Client: My target is a cyclic nucleotide-binding protein from Verrucomicrobiae, possibly just one domain of it, and my starting design is a 65-residue minibinder.

Target: MSNETPFIRGIKFLQANALFGGFTEKDLEAVLPLMEEESFKEGDYIIREGETGDRLHFIEKGRVDVTKDTKDGETLLTTLGPGDEFGEMELIDIRPRSATVRAVEEVVTLSLTNRNLLRLYHNDVEIFARLVLNLAREVSRRFRKAEERWFGDEEAT

Starting design: SKYYKLKKDLKLAVLLFGGSISDEELDELFDEVESESDDDDDDDDDSEEDGIKFFAKALAKILNQ

Backbone model:
Amino acid sequence: MSNETPFIRGIKFLQANALFGGFTEKDLEAVLPLMEEESFKEGDYIIREGETGDRLHFIEKGRVDVTKDTKDGETLLTTLGPGDEFGEMELIDIRPRSATVRAVEEVVTLSLTNRNLLRLYHNDVEIFARLVLNLAREVSRRFRKAEERWFGDEEAT
Amino acid sequence: SKYYKLKKDLKLAVLLFGGSISDEELDELFDEVESESDDDDDDDDDSEEDGIKFFAKALAKILNQ
């Protein structure tokens, strides 16, 4: 039986997340109180395309589908699970959400609002900068993987 | 230079904040941040930590605009 407090569980979860790479335990202890735990039931819409968003979500439990309305109807872009994040595009761009995110099972997230991200910036700019740098590098990594998939199809079978 | 990769990272970070920065503006920003770094600590480390401090200063200048 686990006797861990929710706070200790949250710290351990963040330690395993690539977006918190390079964070010390003390850094995470400064960030976690600025986050909110949110729960969603299967079928819940967490983000709807066109809505104004204000937060980034880190998935602790469950899976979500990311979809977008296209000329051909609703299109599945990807599925995200524990350790993944979503809402980062709206974290930076205050424009309407660019895609819909829906829970396909019970989902628990830790979320970080834009307001609390600004508090982090004010309180410790180096912690803030590390998070932003990690986000930028994750986006860059995803772009490189997309390129590898395109060129990697040249392998013989 | 060791700042070339950080310039790319910062340019992408600015895009993530819904903005944009020209290469000329980026170069001027990095020159400004370098001039404010009067410490002559020869980089006795090429560590990510020094890059983070530099990145944080550059990002703060953009966000204070």

How does it sit?

Consultant: The model cannot place it on the target with any confidence. Every structure and outcome here is computed, and nothing is measured.

Client: Each round mutates the parent, the best design so far. What does E48Y do, in the binder's third helix?

Consultant: It ranks lower. An aromatic ring replaces an acid, but neither version has a reliable pose, so contacts cannot explain the drop.

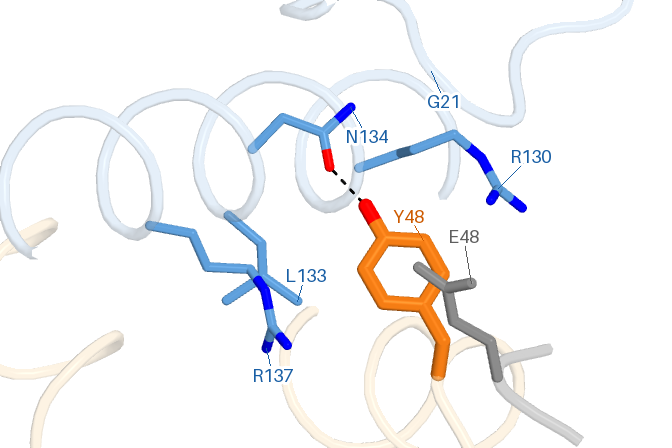
E48Y near target Arg130, Leu133 and Arg137, with the old side chain gray, the new one orange and target residues blue. Each close-up shows one of several predicted models, with close polar atoms joined by dashes; the description keeps to bonds found in a majority of the models.

Client: And D9L, in the first helix?

Consultant: That is inferior by the score. Trading charge for a hydrophobic side chain leaves the binder's placement unresolved, and the start remains the parent.

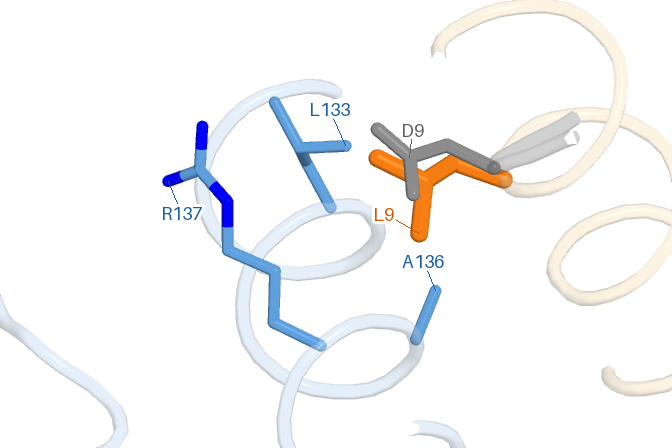
D9L beside target Leu133, Ala136 and Arg137.

Client: What about L12I+I52T+A58K?

Consultant: The combination ranks lower. It alters the first and third helices together, still without a settled pose, so no single mutation can be blamed.

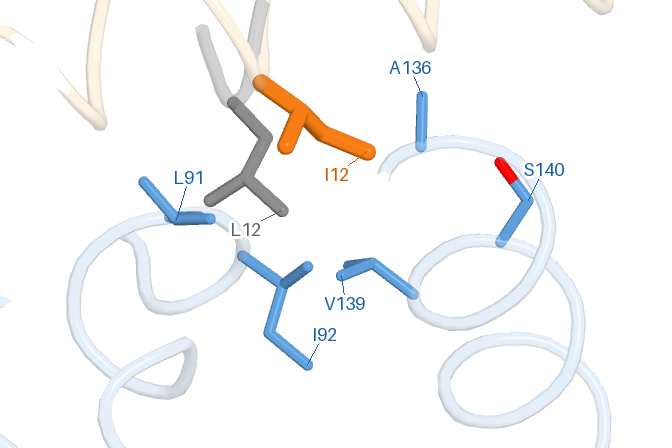
L12I with target Ala136, Val139 and Ser140, the old binder laid onto the new pose.

Client: And L12I alone?

Consultant: It ranks far higher and becomes the parent. The binder now has a defined pose, with its Ile12 against Ala136, Val139 and Ser140 on a target helix. Isoleucine branches closer to the backbone than leucine, which may fit this patch of mostly small side chains. Evidently I52T, A58K or both cancel that benefit in the previous round.

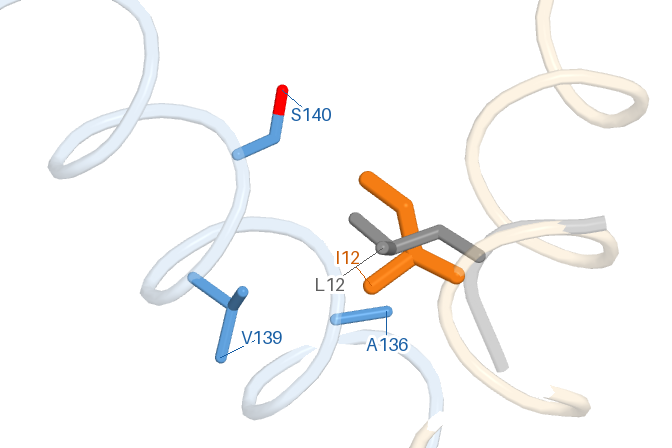
L12I next to target Ala136, Val139 and Ser140.

Client: How does A60P fare, in the third helix?

Consultant: The modelled interaction gets much weaker. Binder Ala60 only grazes target Tyr121, yet with proline the pose becomes uncertain. Proline lacks the amide hydrogen a helix needs, so the damage is probably to the binder's own structure.

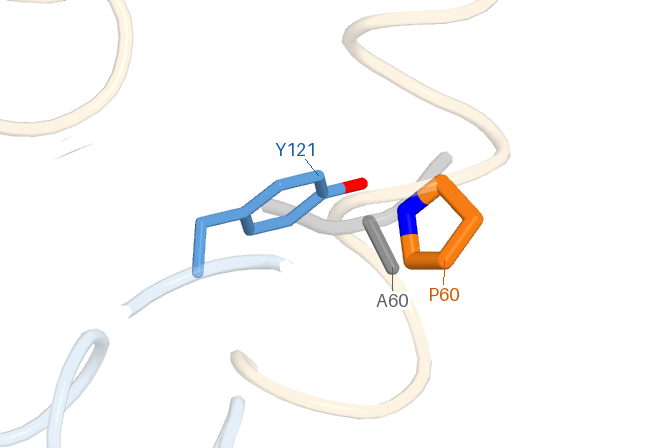
A60P near target Tyr121.

Client: Next is K8D+F17L+G51F.

Consultant: This is superior by the score, and all three carry forward. In the first helix, Asp8 gives up the hydrogen bond from Lys8 to target Ser140. Phe17 lies against target Leu91, Ile92, Phe128 and Val132, while the smaller Leu17 keeps only Leu91. Position 51, in the third helix, has no consistent target contact either way. Binder Leu16 gains target Ala136, and binder Leu6 leaves target Leu133. These contacts don't readily explain the gain, and no mutation can be credited separately.

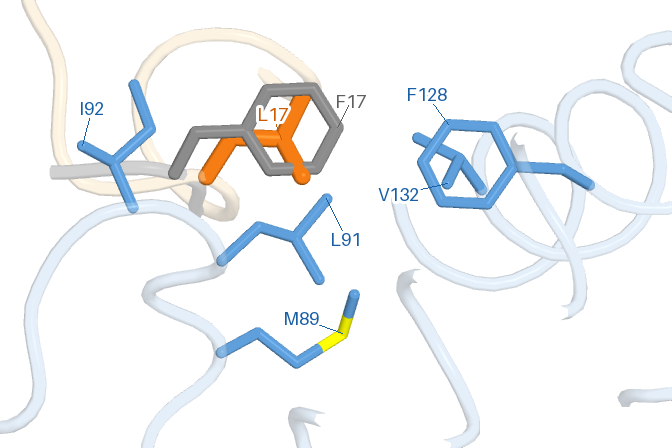
F17L among target Met89, Leu91, Ile92, Phe128 and Val132.

Client: What happens with I52V?

Consultant: The modelled interaction gets stronger, so Val52 joins the parent. Like isoleucine, it rests against target Glu126 and Arg130, but it is one carbon smaller. Binder Glu48 switches its salt bridge from target Arg130 to Arg137, and binder Asp9 loses some packing with Arg137. The smaller side chain may let the third helix settle more comfortably.

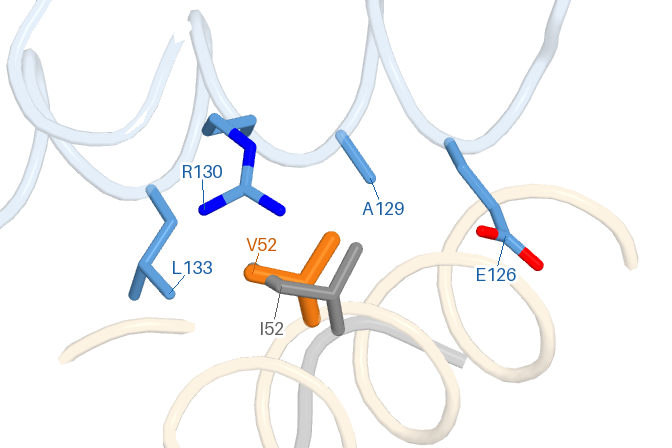
I52V beside target Glu126, Ala129, Arg130 and Leu133.

Client: And G18F, in the loop after the first helix?

Consultant: That design is less likely to bind, by the model. The backbone of binder Gly18 hydrogen-bonds to target Arg95, whereas Phe18 merely brushes target Ile92. Binder Leu16 gains a backbone bond to Ile92, but binder Leu17 loses its packing with target Met89 and Leu91 and its backbone bond to Leu91. Glycine may allow a turn that a bulky residue disturbs.

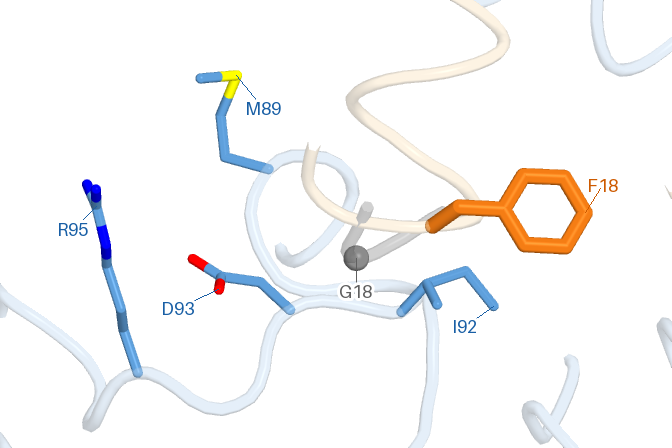
G18F near target Met89, Ile92, Asp93 and Arg95.

Client: What of K53Q+F55W+L59P, all in the third helix?

Consultant: It ranks far lower, with no dependable pose. In the parent, Lys53 touches target Glu126, Phe55 covers target Val132 and Leu133, and Leu59 meets target Phe128, Ala129 and Val132. Another helical proline is a natural suspect, though the larger ring or the lost charge could also matter.

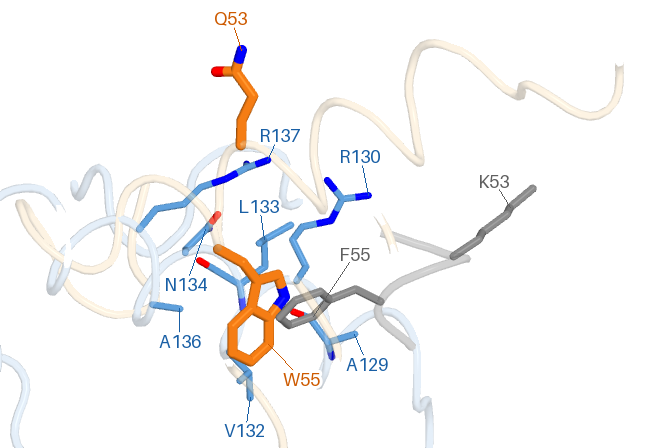
F55W and K53Q near target Arg130, Val132 and Leu133, the variant laid onto the parent's pose.

Client: How about L6Y+S20N+E48L?

Consultant: By the score, it is far inferior. Binder position 6 makes only glancing contact before and after, and loop position 20 makes nothing steady. Leu48 cannot keep the salt bridge from Glu48 to target Arg137, and only skims that residue and Leu133. Binder Leu17 trades target Met89 for Phe128 and binder Phe51 gains target Leu133, while binder Asp9 and Leu16 lose target Leu133 and Val139, respectively. The missing charge pair is a plausible cause, but it isn't isolated.

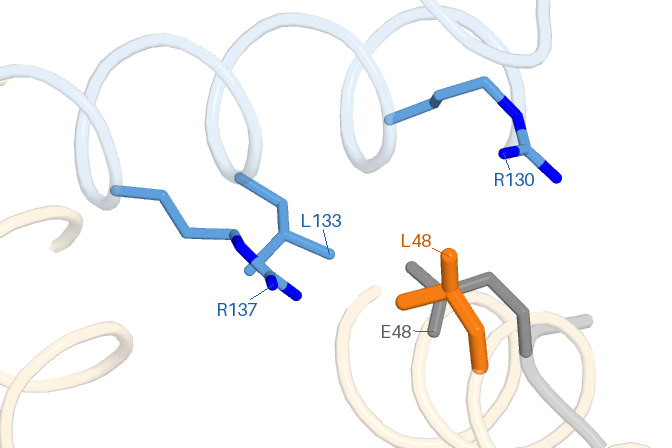
E48L beside target Arg130, Leu133 and Arg137.

Client: And L16I+E49T+N64D?

Consultant: The modelled interaction gets weaker. Binder Leu16 reaches target Met89, Leu135, Ala136 and Val139, but Ile16 keeps just Leu135 and Ala136, and neighboring Leu17 lets go of target Met89 and Leu91. Thr49 removes a like-charge approach to target Glu126, but also the salt bridge from Glu49 to target Arg130. Asp64 preserves the hydrogen bond from Asn64 to target Tyr121. Either the thinner packing or the lost bridge could be responsible.

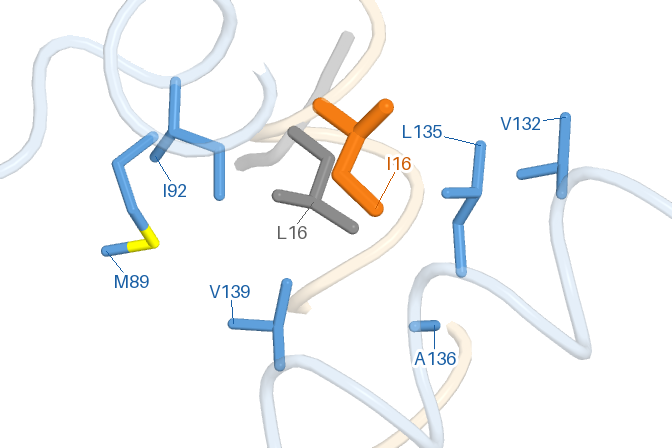
L16I among target Met89, Leu135, Ala136 and Val139.

Client: What does E48W+L59M+L63F give?

Consultant: A design much less likely to bind, by the model, and no longer confidently placed. The parent uses Glu48 to pair with target Arg137, Leu59 to meet the target helix around Ala129, and Leu63 to nestle against target Ile92, Tyr121 and Phe128. With contacts altered at both ends of the binder's third helix, the causes can't be separated here.

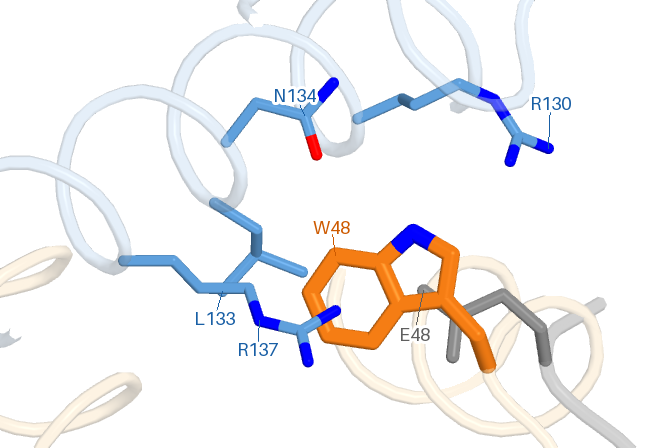
E48W near target Arg130, Leu133, Asn134 and Arg137.

Client: What about G18M?

Consultant: It ranks far lower. The pose becomes unreliable, so the loop's bond to target Arg95 can no longer be counted on. Both flexible methionine and aromatic phenylalanine lose here, suggesting that the position needs glycine's small size or backbone freedom.

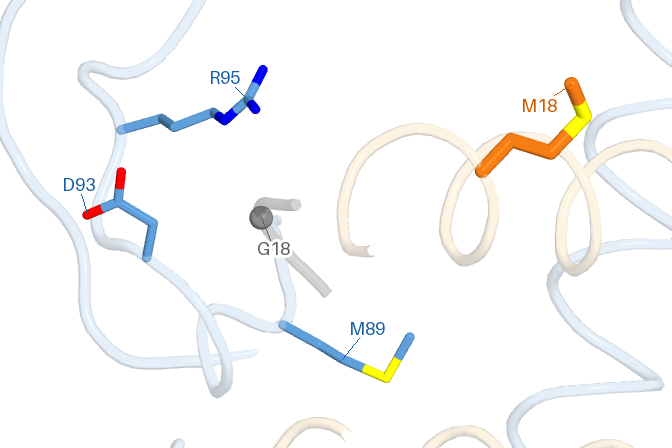
G18M near target Met89, Asp93 and Arg95, the variant laid onto the parent's pose.

Client: And E48W by itself?

Consultant: The modelled interaction gets much weaker. Binder Trp48 lies against target Leu133 and Arg137, but the salt bridge is gone. The first helix also rearranges its contacts: Asp9 trades packing with target Leu133 for Arg137, Leu16 trades target Val139 for Leu91, and Leu17 trades target Met89 for Phe128. Tyrosine, leucine and tryptophan at position 48 all appear in lower-ranked designs, consistent with an acid suiting the nearby target arginines.

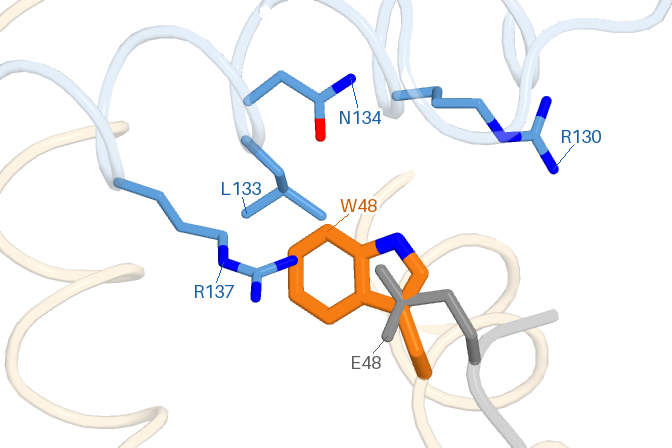
E48W with target Arg130, Leu133, Asn134 and Arg137.

Client: How does L59I compare?

Consultant: It is inferior by the score. Binder Ile59 keeps target Phe128 and Val132 but misses Ala129. Binder Leu17 picks up Phe128 while losing target Met89 and its backbone bonds to target Leu91 and Ile92. A shift in branching seems enough to unsettle the binder's other contact helix.

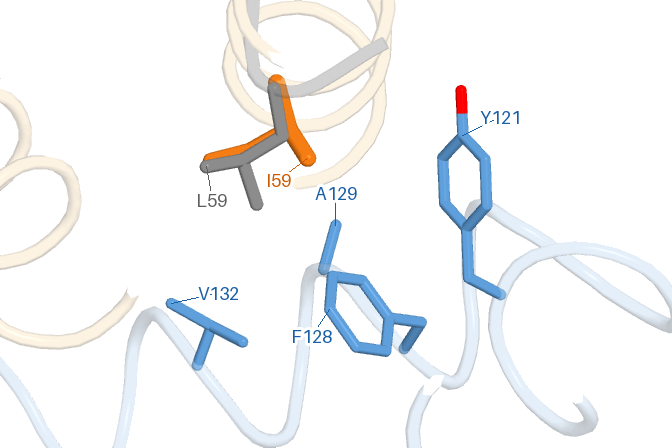
L59I among target Tyr121, Phe128, Ala129 and Val132.

Client: And I12A+L16A+L17F, in the first helix?

Consultant: That ranks far lower, and the model loses track of the pose. The alanines strip away most of the side chains that cover target Ala136, Val139 and their neighbors. Phe17 is compatible with a defined pose in an earlier parent, so I suspect the alanines, though neither is tested alone.

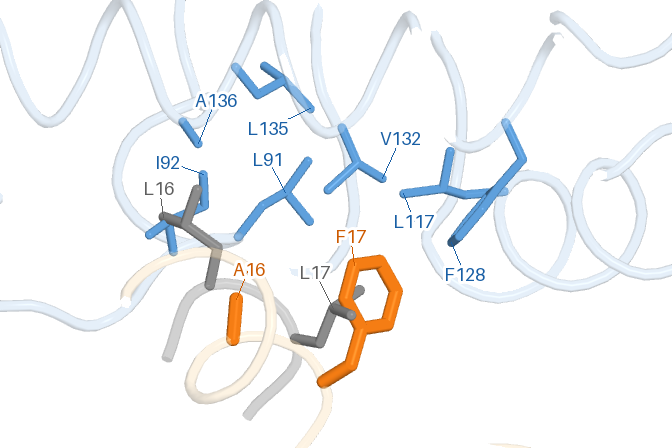
L17F and L16A near target Leu91, Ile92, Phe128, Val132 and Leu135.

Client: What does F55L do?

Consultant: By the model, the design is far less likely to bind. Binder Phe55 spans target Val132 and Leu133, and with leucine no trustworthy pose remains. Both are hydrophobic, so the ring's size and flat shape probably matter, whether for the interface or the binder's fold.

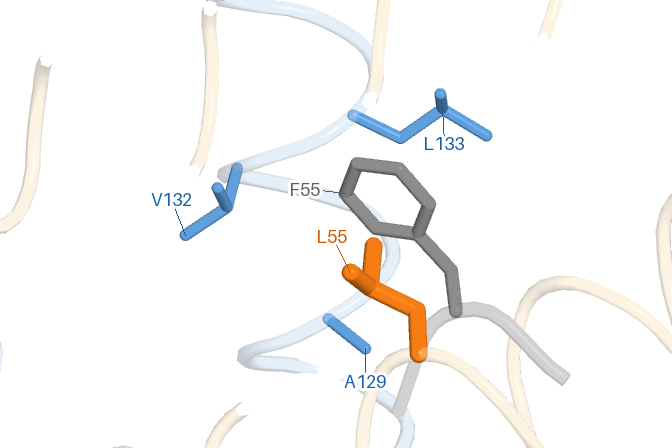
F55L beside target Ala129, Val132 and Leu133.

Client: And D9A+L16F+E49R?

Consultant: It is far inferior by the score, with its placement in doubt. Binder Asp9 touches target Leu133 and forms a salt bridge with target Arg137, which alanine cannot do. Arg49 puts a positive charge where Glu49 pairs with target Arg130, and Phe16 adds bulk where Leu16 already fits. Any of these could contribute.

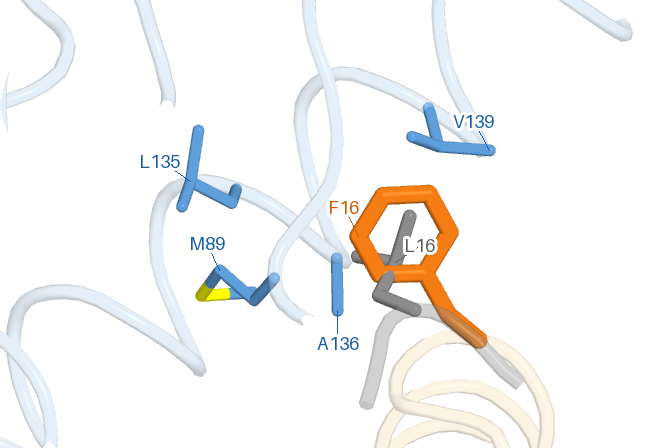
L16F among target Met89, Leu135, Ala136 and Val139, the variant laid onto the parent's pose.

Client: Which design is best overall?

Consultant: The one carrying K8D+L12I+F17L+G51F+I52V. It ranks far higher than the start and has a confidently predicted interface.

Final design: SKYYKLKDDLKIAVLLLGGSISDEELDELFDEVESESDDDDDDDDDSEEDFVKFFAKALAKILNQ

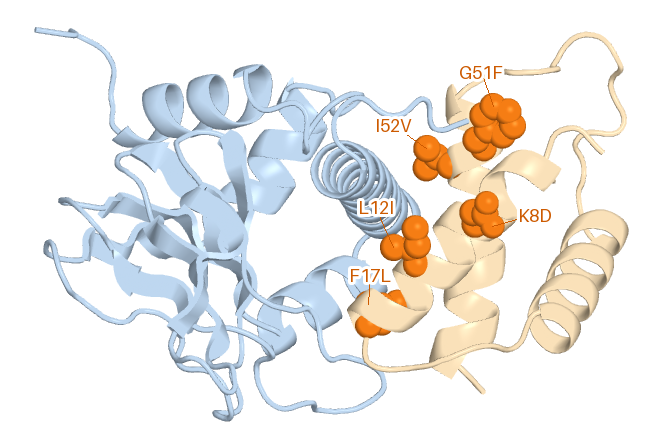
The final complex, with the target pale blue, the binder pale orange and side chains that differ from the start as orange spheres.

Client: So what does this target want from a binder?

Consultant: The predictions favor closely fitted hydrophobic side chains along the target helix from Val125 to Ser140. On the binder, that means isoleucine at 12, valine at 52, phenylalanine at 55 and leucine at 59, each preferred over a close relative in a single mutation. Binder Leu16 and Leu63 extend this surface, though their evidence comes from combined changes. Binder Leu17 and Gly18 hold the target loop through backbone hydrogen bonds to Leu91, Ile92 and Arg95.

Around that core, the model favors acids at binder positions 9, 48 and 49, facing target Arg137 and Arg130, with the clearest support at 48. Binder Asn64 adds a hydrogen bond to target Tyr121. The predictions argue against proline in the third helix, bulky residues at 18, hydrophobic replacements for Glu48, and assuming that similar hydrophobic side chains are interchangeable.